Designing a nanobody against a Hamadaea STAS domain

The target is a STAS domain-containing protein from Hamadaea, possibly just one domain of it. The site combines its N-terminal strand, a neighbouring helix and nearby loops. Every structure and binding outcome described here is computed, not measured.

Target sequence: MLTVEISGDAAVTRVALAGELDLDSKALLAQAVLEAPAKVVELDLAALTYCDSAGIGALVTAQREARDDGRALYLVNVGGMVQTILQVSGVLTELTRRA

Starting nanobody: QVQLVESGGGLVQPGGSLRLSCAASGSNISRSSNGWYRQAPGKQRELVAHISRAGITRYADSVKGRFTISRDNAKNTVYLQMNSLKPEDTAVYYCNERPLDDSGGVIRFNQGSDSWGQGTQVTVSS

Computed backbone of the complex, before any changes:
């Protein structure tokens, strides 16, 4: 199960993910990013406890689509098993790149 | 108990236009995020258009410049104007509504907090 909170200011939207990012929950992430108003979107993974291949795909897609829409999107507070999975999958450096 | 009813689908020739409507009851769409999705046989459901609670619109690349999402708060209805229709637009179109909880200065989403309509068929064929 995934819960999402959106906060921030006019310059940066913070999208905090809590719980599990997978095939069943990835649509919630996509909708949260669509709802985010700022040109910079930080995805905060501090409370993310699970991310599988569908979740990785959702993160990559979210960053690509934000870029195509003229926005920057990157991950912050990546740790634990989620960091390991993103690193082994070869996407951690790009997903955490600011700008 | 939110209910969403789509209408306006049908058969149209390539190049034609349709306007889909999504009438909501049990909710106030001015406090919601709304979207139109579509699903063709054998394919995954995909986003077509989204309108944020604040009114910011975003579109799939395949429909940009041809489709327009809007809403009429007085009628509690979300619309999708579809122009320059192509055979590739053939699908069942679904509306989606997610009420947003903005108490405490943050907007909160939970998995499963949204509602879906039953869908309306759009067929683009000569």
């Amino acid at each position: 199960m995934l819960t999402v909170e959106i906060s921030g200011d006019a310059a940066v939207t913070r999208v905090a993910l809590a719980g599990e990012l997978d095939l069943d929950s990835k649509a919630l992430l996509a909708q949260a990013v669509l709802e985010a108003p700022a040109k910079v979107v930080e995805l905060d993974l501090a409370a993310l406890t699970y991310c599988d291949s569908a979740g990785i795909g959702a993160l990559v897609t979210a960053q690509r689509e934000a870029r195509d829409d003229g926005r920057a999107l990157y991950l912050v507070n990546v740790g634990g098993m989620v960091q390991t999975i993103l690193q082994v999958s070869g996407v951690l450096t790009e997903l955490t790149r600011r700008a | 108990q939110v209910q969403l009813v789509e209408s306006g689908g049908g058969l149209v020739q390539p190049g034609g236009s349709l306007r889909l409507s999504c009438a909501a009851s049990g909710s106030n769409i001015s406090r919601s995020s709304n979207g139109w999705y579509r699903q063709a046989p054998g394919k995954q459901r995909e986003l077509v258009a989204h309108i944020s609670r604040a009114g910011i619109t975003r579109y799939a690349d395949s429909v940009k410049g041809r489709f327009t999402i809007s809403r009429d708060n007085a009628k509690n209805t979300v619309y999708l104007q579809m122009n320059s229709l192509k055979p590739e637009d053939t699908a069942v179109y679904y509306c989606n509504e997610r009420p947003l909880d903005d108490s405490g200065g943050v907007i909160r989403f939970n998995q499963g907090s949204d509602s879906w309509g039953q869908g309306t068929q759009v067929t683009v064929s000569s």

Numbering runs sequentially along each chain and follows no antibody scheme. Each mutant is made from the running best and compared with it, beginning with the starting nanobody. Mutated residues belong to the binder, and the residues they contact belong to the target.

1. Ser52 in CDR2 rests against the target's Glu35. Gln111 in CDR3 touches Met1 and Ser25 and hydrogen-bonds to the backbones of Leu2 and Asp24. Is binding gained or reduced with S52H and Q111L? Prediction: reduced. His52 adds a hydrogen bond to the Glu35 backbone, but Leu111 only leans on Ala27 and Leu28. Losing the glutamine's hydrogen bonds may contribute, as may losing those from the binder's Tyr37 to Gln31 and Arg53 to Glu35.

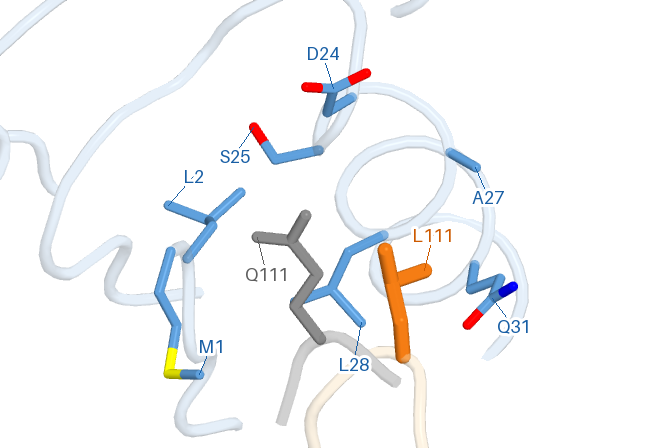
Q111L near the target's Met1, Leu2, Asp24, Ser25, Ala27 and Leu28, with the old side chain gray, the new one orange and target residues blue. In every panel, a dashed line is a polar contact in that particular model; the text goes by what most predictions agree on, which may be fewer bonds.

2. Ile107 in CDR3 pairs backbone to backbone with the target's Ile6, while Ser52 meets Glu35. Would S52H with I107L likely compromise the binder's hold? Prediction: yes, severely. Leu107 keeps the pairing and adds side-chain contact with Ile6. His52 again bonds to the Glu35 backbone, but the binder's Arg53 and Arg58 lose hydrogen bonds to Glu35 and Leu34. The larger histidine may be displacing CDR2.

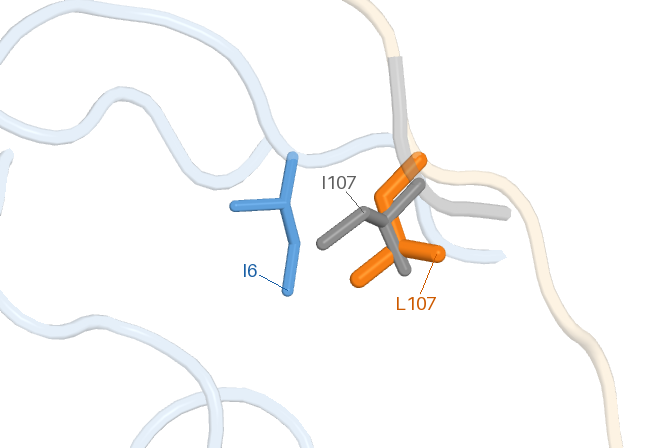
I107L beside the target's Ile6.

3. S52N and I107D alter the same contacts with Glu35 and Ile6. How do they affect affinity? Prediction: affinity decreases sharply. No reliable binding arrangement emerges, so new contacts cannot be read. Aspartate is a poor strand former and may be repelled by the target's nearby glutamates.

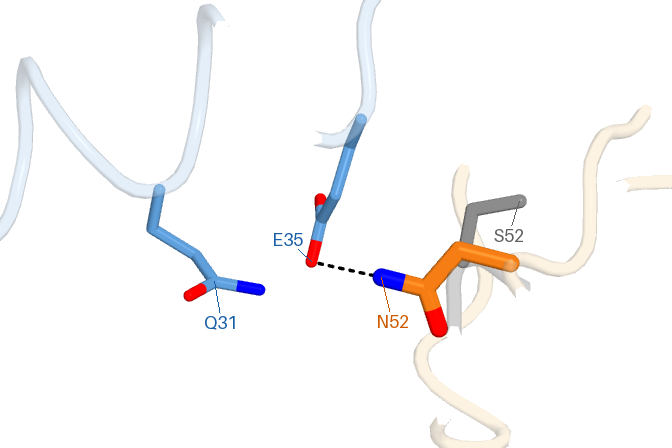
S52N with the target's Gln31 and Glu35.

4. Val106 in CDR3 lies against the target's Glu5, next to the pairing of Ile107 with Ile6. What happens to binding with V106I and I107L? Prediction: it likely goes up. Ile106 stays against Glu5, Leu107 keeps its backbone bond and reaches Glu35, and the binder's Arg108 gains contact with Thr3. These similar hydrophobic side chains may improve the fit without disturbing the pairing. Both mutations enter the running best.

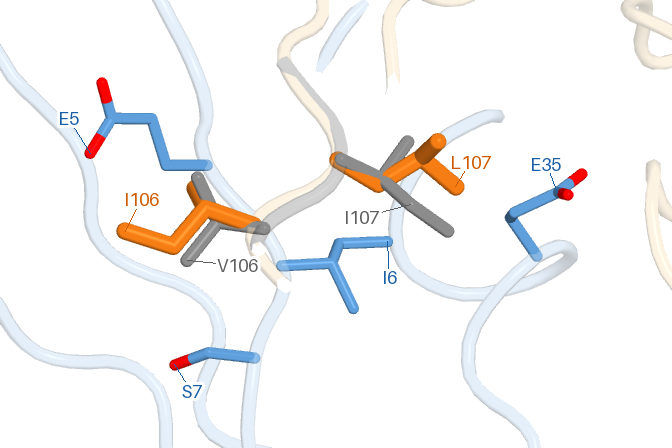
V106I and I107L near the target's Glu5, Ile6, Ser7 and Glu35.

5. Arg58 in CDR2 forms a salt bridge with the target's Asp69 and bonds to the backbones of Leu34 and Ala36. In CDR3, Arg108 forms a salt bridge with Glu5, and Asn110 grazes the N-terminal strand. Ser52 touches Glu35. Does binding drop with S52K, R58Y, R108I and N110I? Prediction: yes, steeply. Lys52 bonds to the Leu34 backbone, but Tyr58 merely rests on Leu34, and the new isoleucines hardly reach the target. The lost salt bridges are a plausible cause.

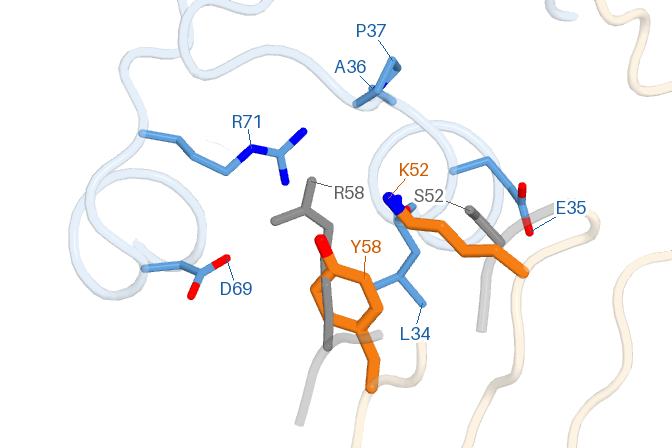
R58Y and S52K near the target's Leu34, Glu35, Ala36, Asp69 and Arg71.

6. In CDR3, Gly105 skims the target's Ile6 and Ser7, Asp114 skims Gln31, and Arg108 engages Thr3 and Glu5. Ser52 still meets Glu35. Is binding gained or reduced with S52F, G105R, R108Y and D114E? Prediction: greatly reduced. The binder finds no dependable placement. Bulk at 52 and removal of the charge opposite Glu5 are both suspects.

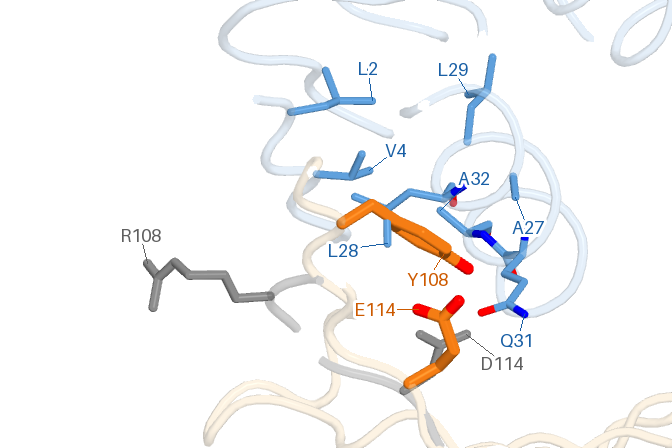
R108Y and D114E laid onto the earlier design's pose, near the target's Leu2, Val4, Leu28 and Gln31.

7. Phe109 in CDR3 pairs with the backbone of the target's Val4 and nestles among Val4, Ile6, Leu28, Ala32 and Glu35. Ser52 and the backbone of Arg53 meet Glu35, and Asp114 brushes Gln31. Would S52A, R53Y, F109A and D114E likely compromise the hold? Prediction: unlikely; the hold would probably tighten. Ala52 and Tyr53 keep the Glu35 contacts, Ala109 retains only the backbone pairing, and Glu114 makes no lasting contact. The binder's Asn110 gains a hydrogen bond to Thr3, and Gln111 settles against Leu2. Removing the ring may let the strands sit together better, though no mutation is isolated. All four join the running best.

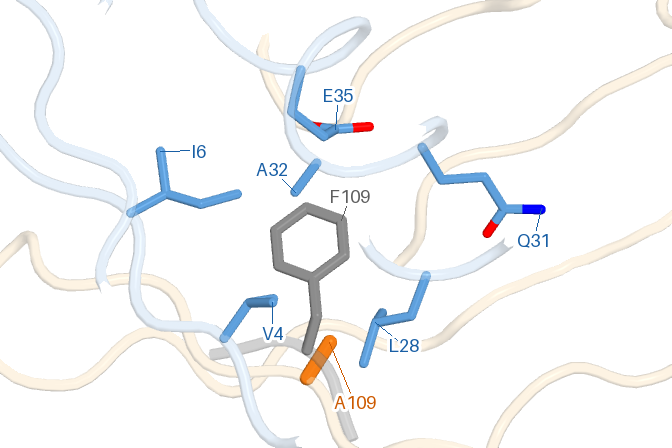
F109A among the target's Val4, Ile6, Leu28, Ala32 and Glu35.

8. Tyr53 and Ala109 use their backbones to bond with the target's Glu35 and Val4, respectively. How do Y53F and A109F affect affinity? Prediction: affinity decreases greatly. Both bonds survive and Phe109 regains its hydrophobic neighbours, but the binder's Arg98, Leu100 and Arg108 lose packing against Leu28, Glu35 and Thr3. The ring may shift CDR3, or the missing tyrosine hydroxyl may matter. Extra contact at one position does not guarantee a better interface.

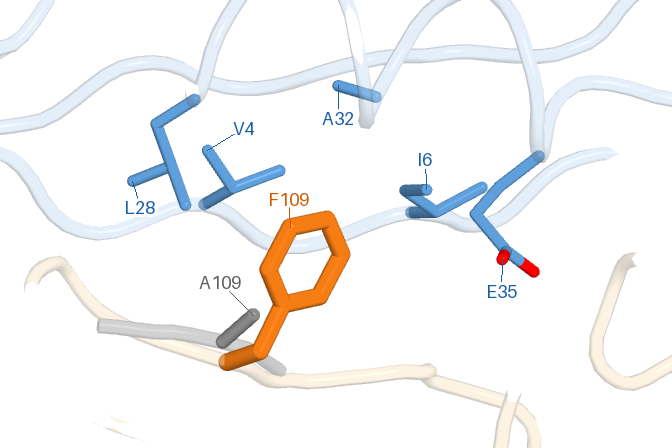
A109F among the target's Val4, Ile6, Leu28, Ala32 and Glu35.

9. In CDR3, Leu100 lies against the target's Glu35 and Ile106 against Glu5. What happens to binding with L100I and I106F? Prediction: it likely goes far down. No trustworthy complex results. Both positions stay hydrophobic, so the altered branching or the ring's bulk may be responsible.

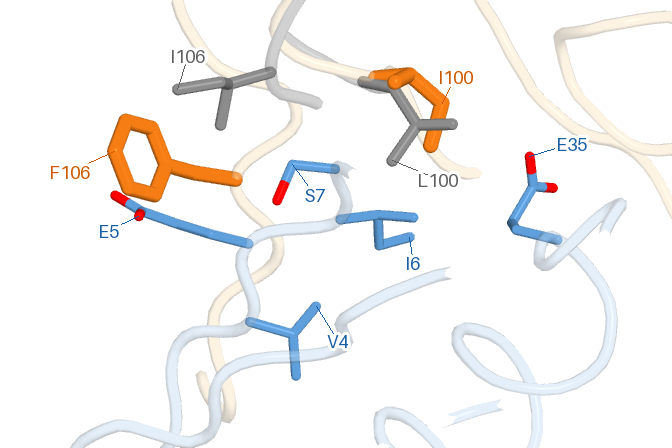
I106F and L100I laid onto the earlier design's pose, near the target's Glu5, Ile6 and Glu35.

10. Ala52 touches the target's Glu35, Leu107 pairs with Ile6 and Asn110 bonds to Thr3, while Thr57 in CDR2 has no stable partner. Does binding drop with A52S, T57P, L107I and N110P? Prediction: yes, heavily. The binder's position becomes uncertain. Proline restricts the backbone and lacks an amide hydrogen, so it could distort either CDR.

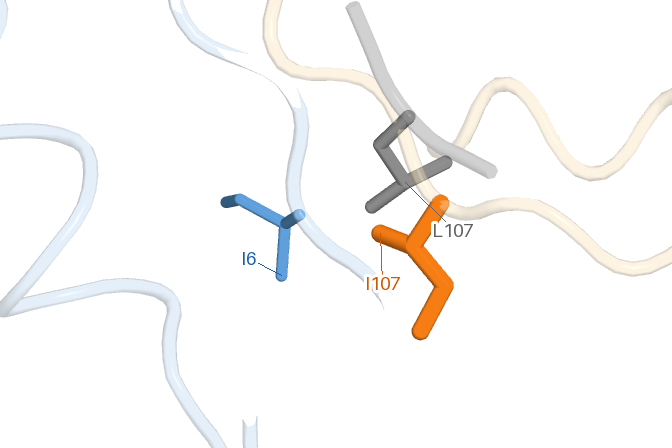
L107I beside the target's Ile6.

11. Ser33 in CDR1 hydrogen-bonds to the target's Glu35. Gly105 just reaches Ile6, Ala109 pairs with Val4, and Asn110 bonds to Thr3. Is binding gained or reduced with S33L, G105D, A109M and N110D? Prediction: strongly reduced. No convincing arrangement is found. Leucine cannot replace the serine's hydrogen bond, and the added aspartates may suit this acidic site poorly.

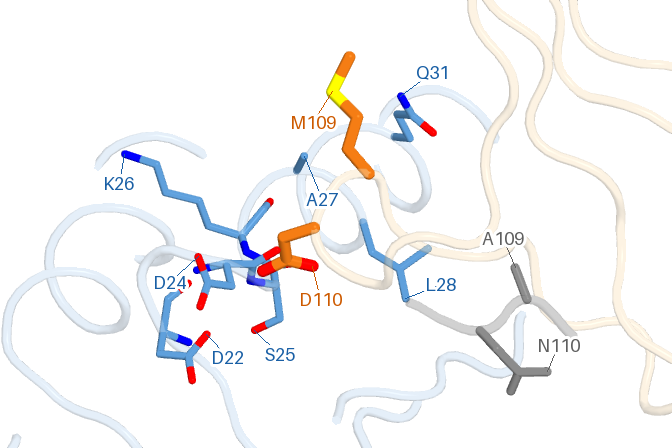
A109M and N110D laid onto the earlier design's pose, near the target's Asp22, Asp24, Ser25 and Leu28.

12. His50 in CDR2 presses against the target's Leu34 and hydrogen-bonds to Glu35, while Gly105 brushes Ile6. Would H50K with G105A likely compromise the hold? Prediction: yes, badly. The binder cannot be placed with confidence. Lysine complements Glu35 in charge but may not reproduce the ring's fit, and alanine may restrict a bend that glycine allows.

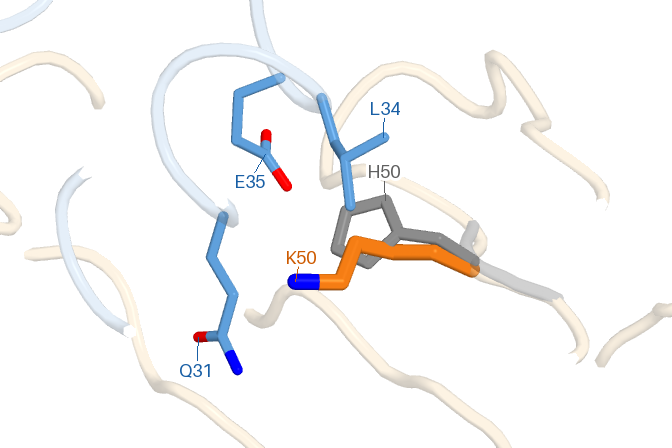
H50K laid onto the earlier design's pose, with the target's Gln31, Leu34 and Glu35.

13. His50 engages the target's Leu34 and Glu35. Gln111 touches Met1, Leu2 and Ser25 and bonds to the Leu2 backbone. How do H50A and Q111W affect affinity? Prediction: affinity falls sharply. The complex is left poorly defined. Both mutations replace hydrogen-bonding side chains, which may loosen the hold on helix and strand together.

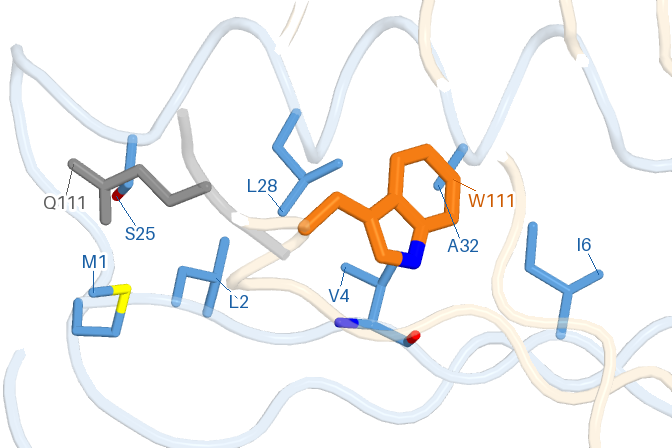
Q111W laid onto the earlier design's pose, near the target's Met1, Leu2, Ser25 and Leu28.

14. Ala52 sits against the target's Glu35, and Asn110 hydrogen-bonds to Thr3. What happens to binding with A52S and N110S? Prediction: it likely stays about the same. Ser52 keeps the Glu35 contact, Ser110 only grazes the target, and the binder's Arg108 slips off Thr3. The hydrogen bond to Thr3 seems dispensable, and serine appears acceptable at 52. The running best is unchanged.

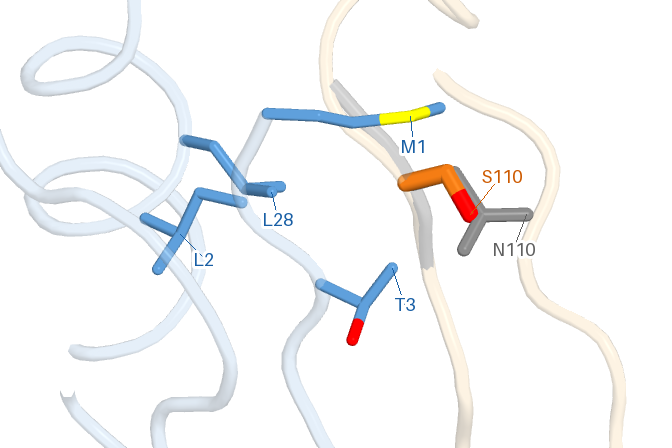
N110S near the target's Met1, Leu2, Thr3 and Leu28.

15. Ser33 and Ala52 meet the target's Glu35, while Ile106 and Leu107 run alongside Glu5 and Ile6. Does binding drop with S33N, A52G, I106L and L107F? Prediction: yes, by a wide margin. No well-defined placement remains. Changing the helix and strand contacts together may spoil the fit, but the individual effects cannot be separated.

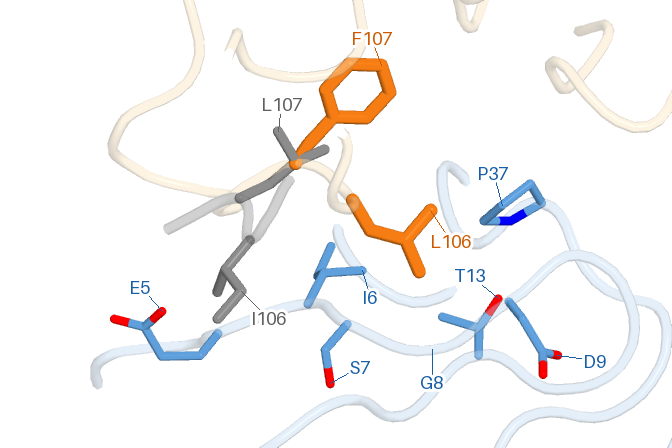
L107F and I106L near the target's Glu5, Ile6, Ser7 and Pro37.

16. Ala52 and Tyr53 contact the target's Glu35, and Leu107 and Ala109 pair with Ile6 and Val4. Is binding gained or reduced with A52S, Y53R, L107I and A109F, which all restore starting residues? Prediction: much reduced. The backbone bonds persist and Phe109 again lies between strand and helix, but the binder's Ser33 loses its bond to Glu35 and Arg108 leaves Thr3. Since Ser52 is tolerated in mutant 14, the other reversions are likelier causes.

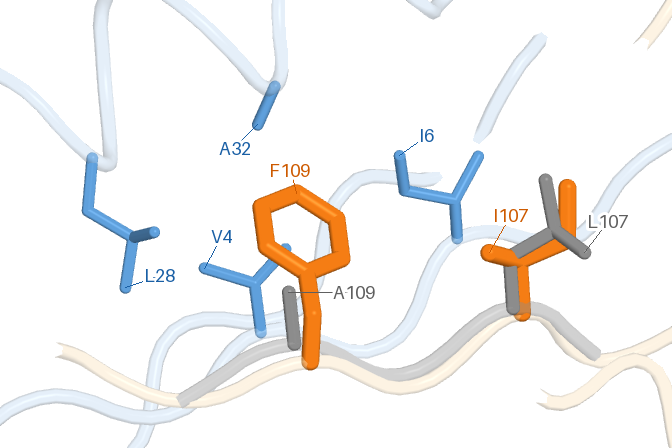
A109F and L107I near the target's Val4, Ile6, Leu28 and Ala32.

17. His50 contacts the target's Leu34 and Glu35, and the Tyr53 backbone bonds to Glu35. Would H50K with Y53R likely compromise the hold? Prediction: yes, severely. No credible binding arrangement appears. Added positive charge near Glu35 seems unable to compensate for the rings it replaces.

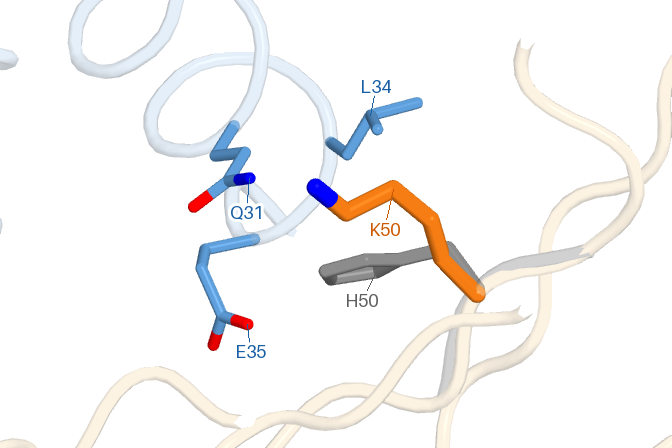
H50K laid onto the earlier design's pose, beside the target's Gln31, Leu34 and Glu35.

18. Ala52 rests against the target's Glu35, to which the Tyr53 backbone bonds. How do A52S and Y53F affect affinity? Prediction: affinity decreases greatly. The binder has no reliable position. Mutant 14 tolerates A52S, so suspicion falls on Y53F, which also appears in mutant 8. The contacts do not explain why the hydroxyl would matter.

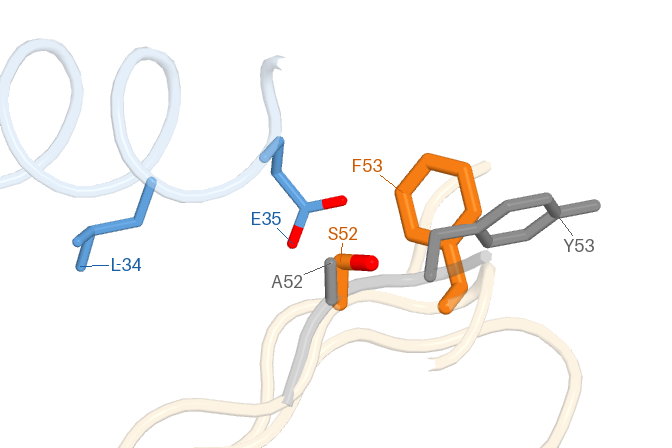
A52S and Y53F laid onto the earlier design's pose, near the target's Leu34 and Glu35.

The overall best is mutant 7, which carries S52A, R53Y, V106I, I107L, F109A and D114E. It is predicted to bind far better than the starting nanobody, with a confidently modelled interface.

Final nanobody: QVQLVESGGGLVQPGGSLRLSCAASGSNISRSSNGWYRQAPGKQRELVAHIAYAGITRYADSVKGRFTISRDNAKNTVYLQMNSLKPEDTAVYYCNERPLDDSGGILRANQGSESWGQGTQVTVSS

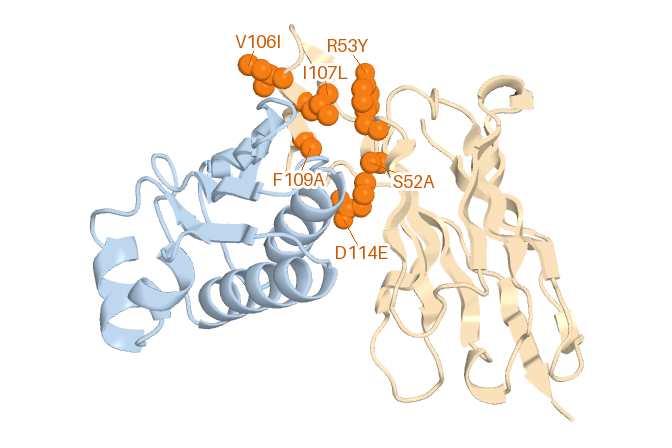
The final complex, with the target pale blue, the binder pale orange and side chains that differ from the start shown as orange spheres.

Along the target's N-terminal strand, the predictions favor backbone pairing from binder positions 107, 109 and 111 to Ile6, Val4 and Leu2. The preferred side chains are aliphatic at 106 and 107, arginine at 108 opposite Glu5, alanine at 109 and a hydrogen-bonding glutamine at 111. Position 110 accepts asparagine or serine.

On the helix, they favor surrounding the target's Glu35 with the binder's Ser33, His50, Tyr53, Leu100 and a small alanine or serine at 52. The binder's Tyr37 and Arg98 hydrogen-bond to Gln31, its Leu47 and Ile56 cover Leu34 and Pro37, and its Arg58 bridges to Asp69.

The predictions disfavor bulk at 52, replacing His50 or Tyr53, restoring phenylalanine at 109, removing the salt-bridging arginines, and putting proline or aspartate in the paired stretch of CDR3. Every mutant combines mutations, so these preferences for individual positions remain inferences.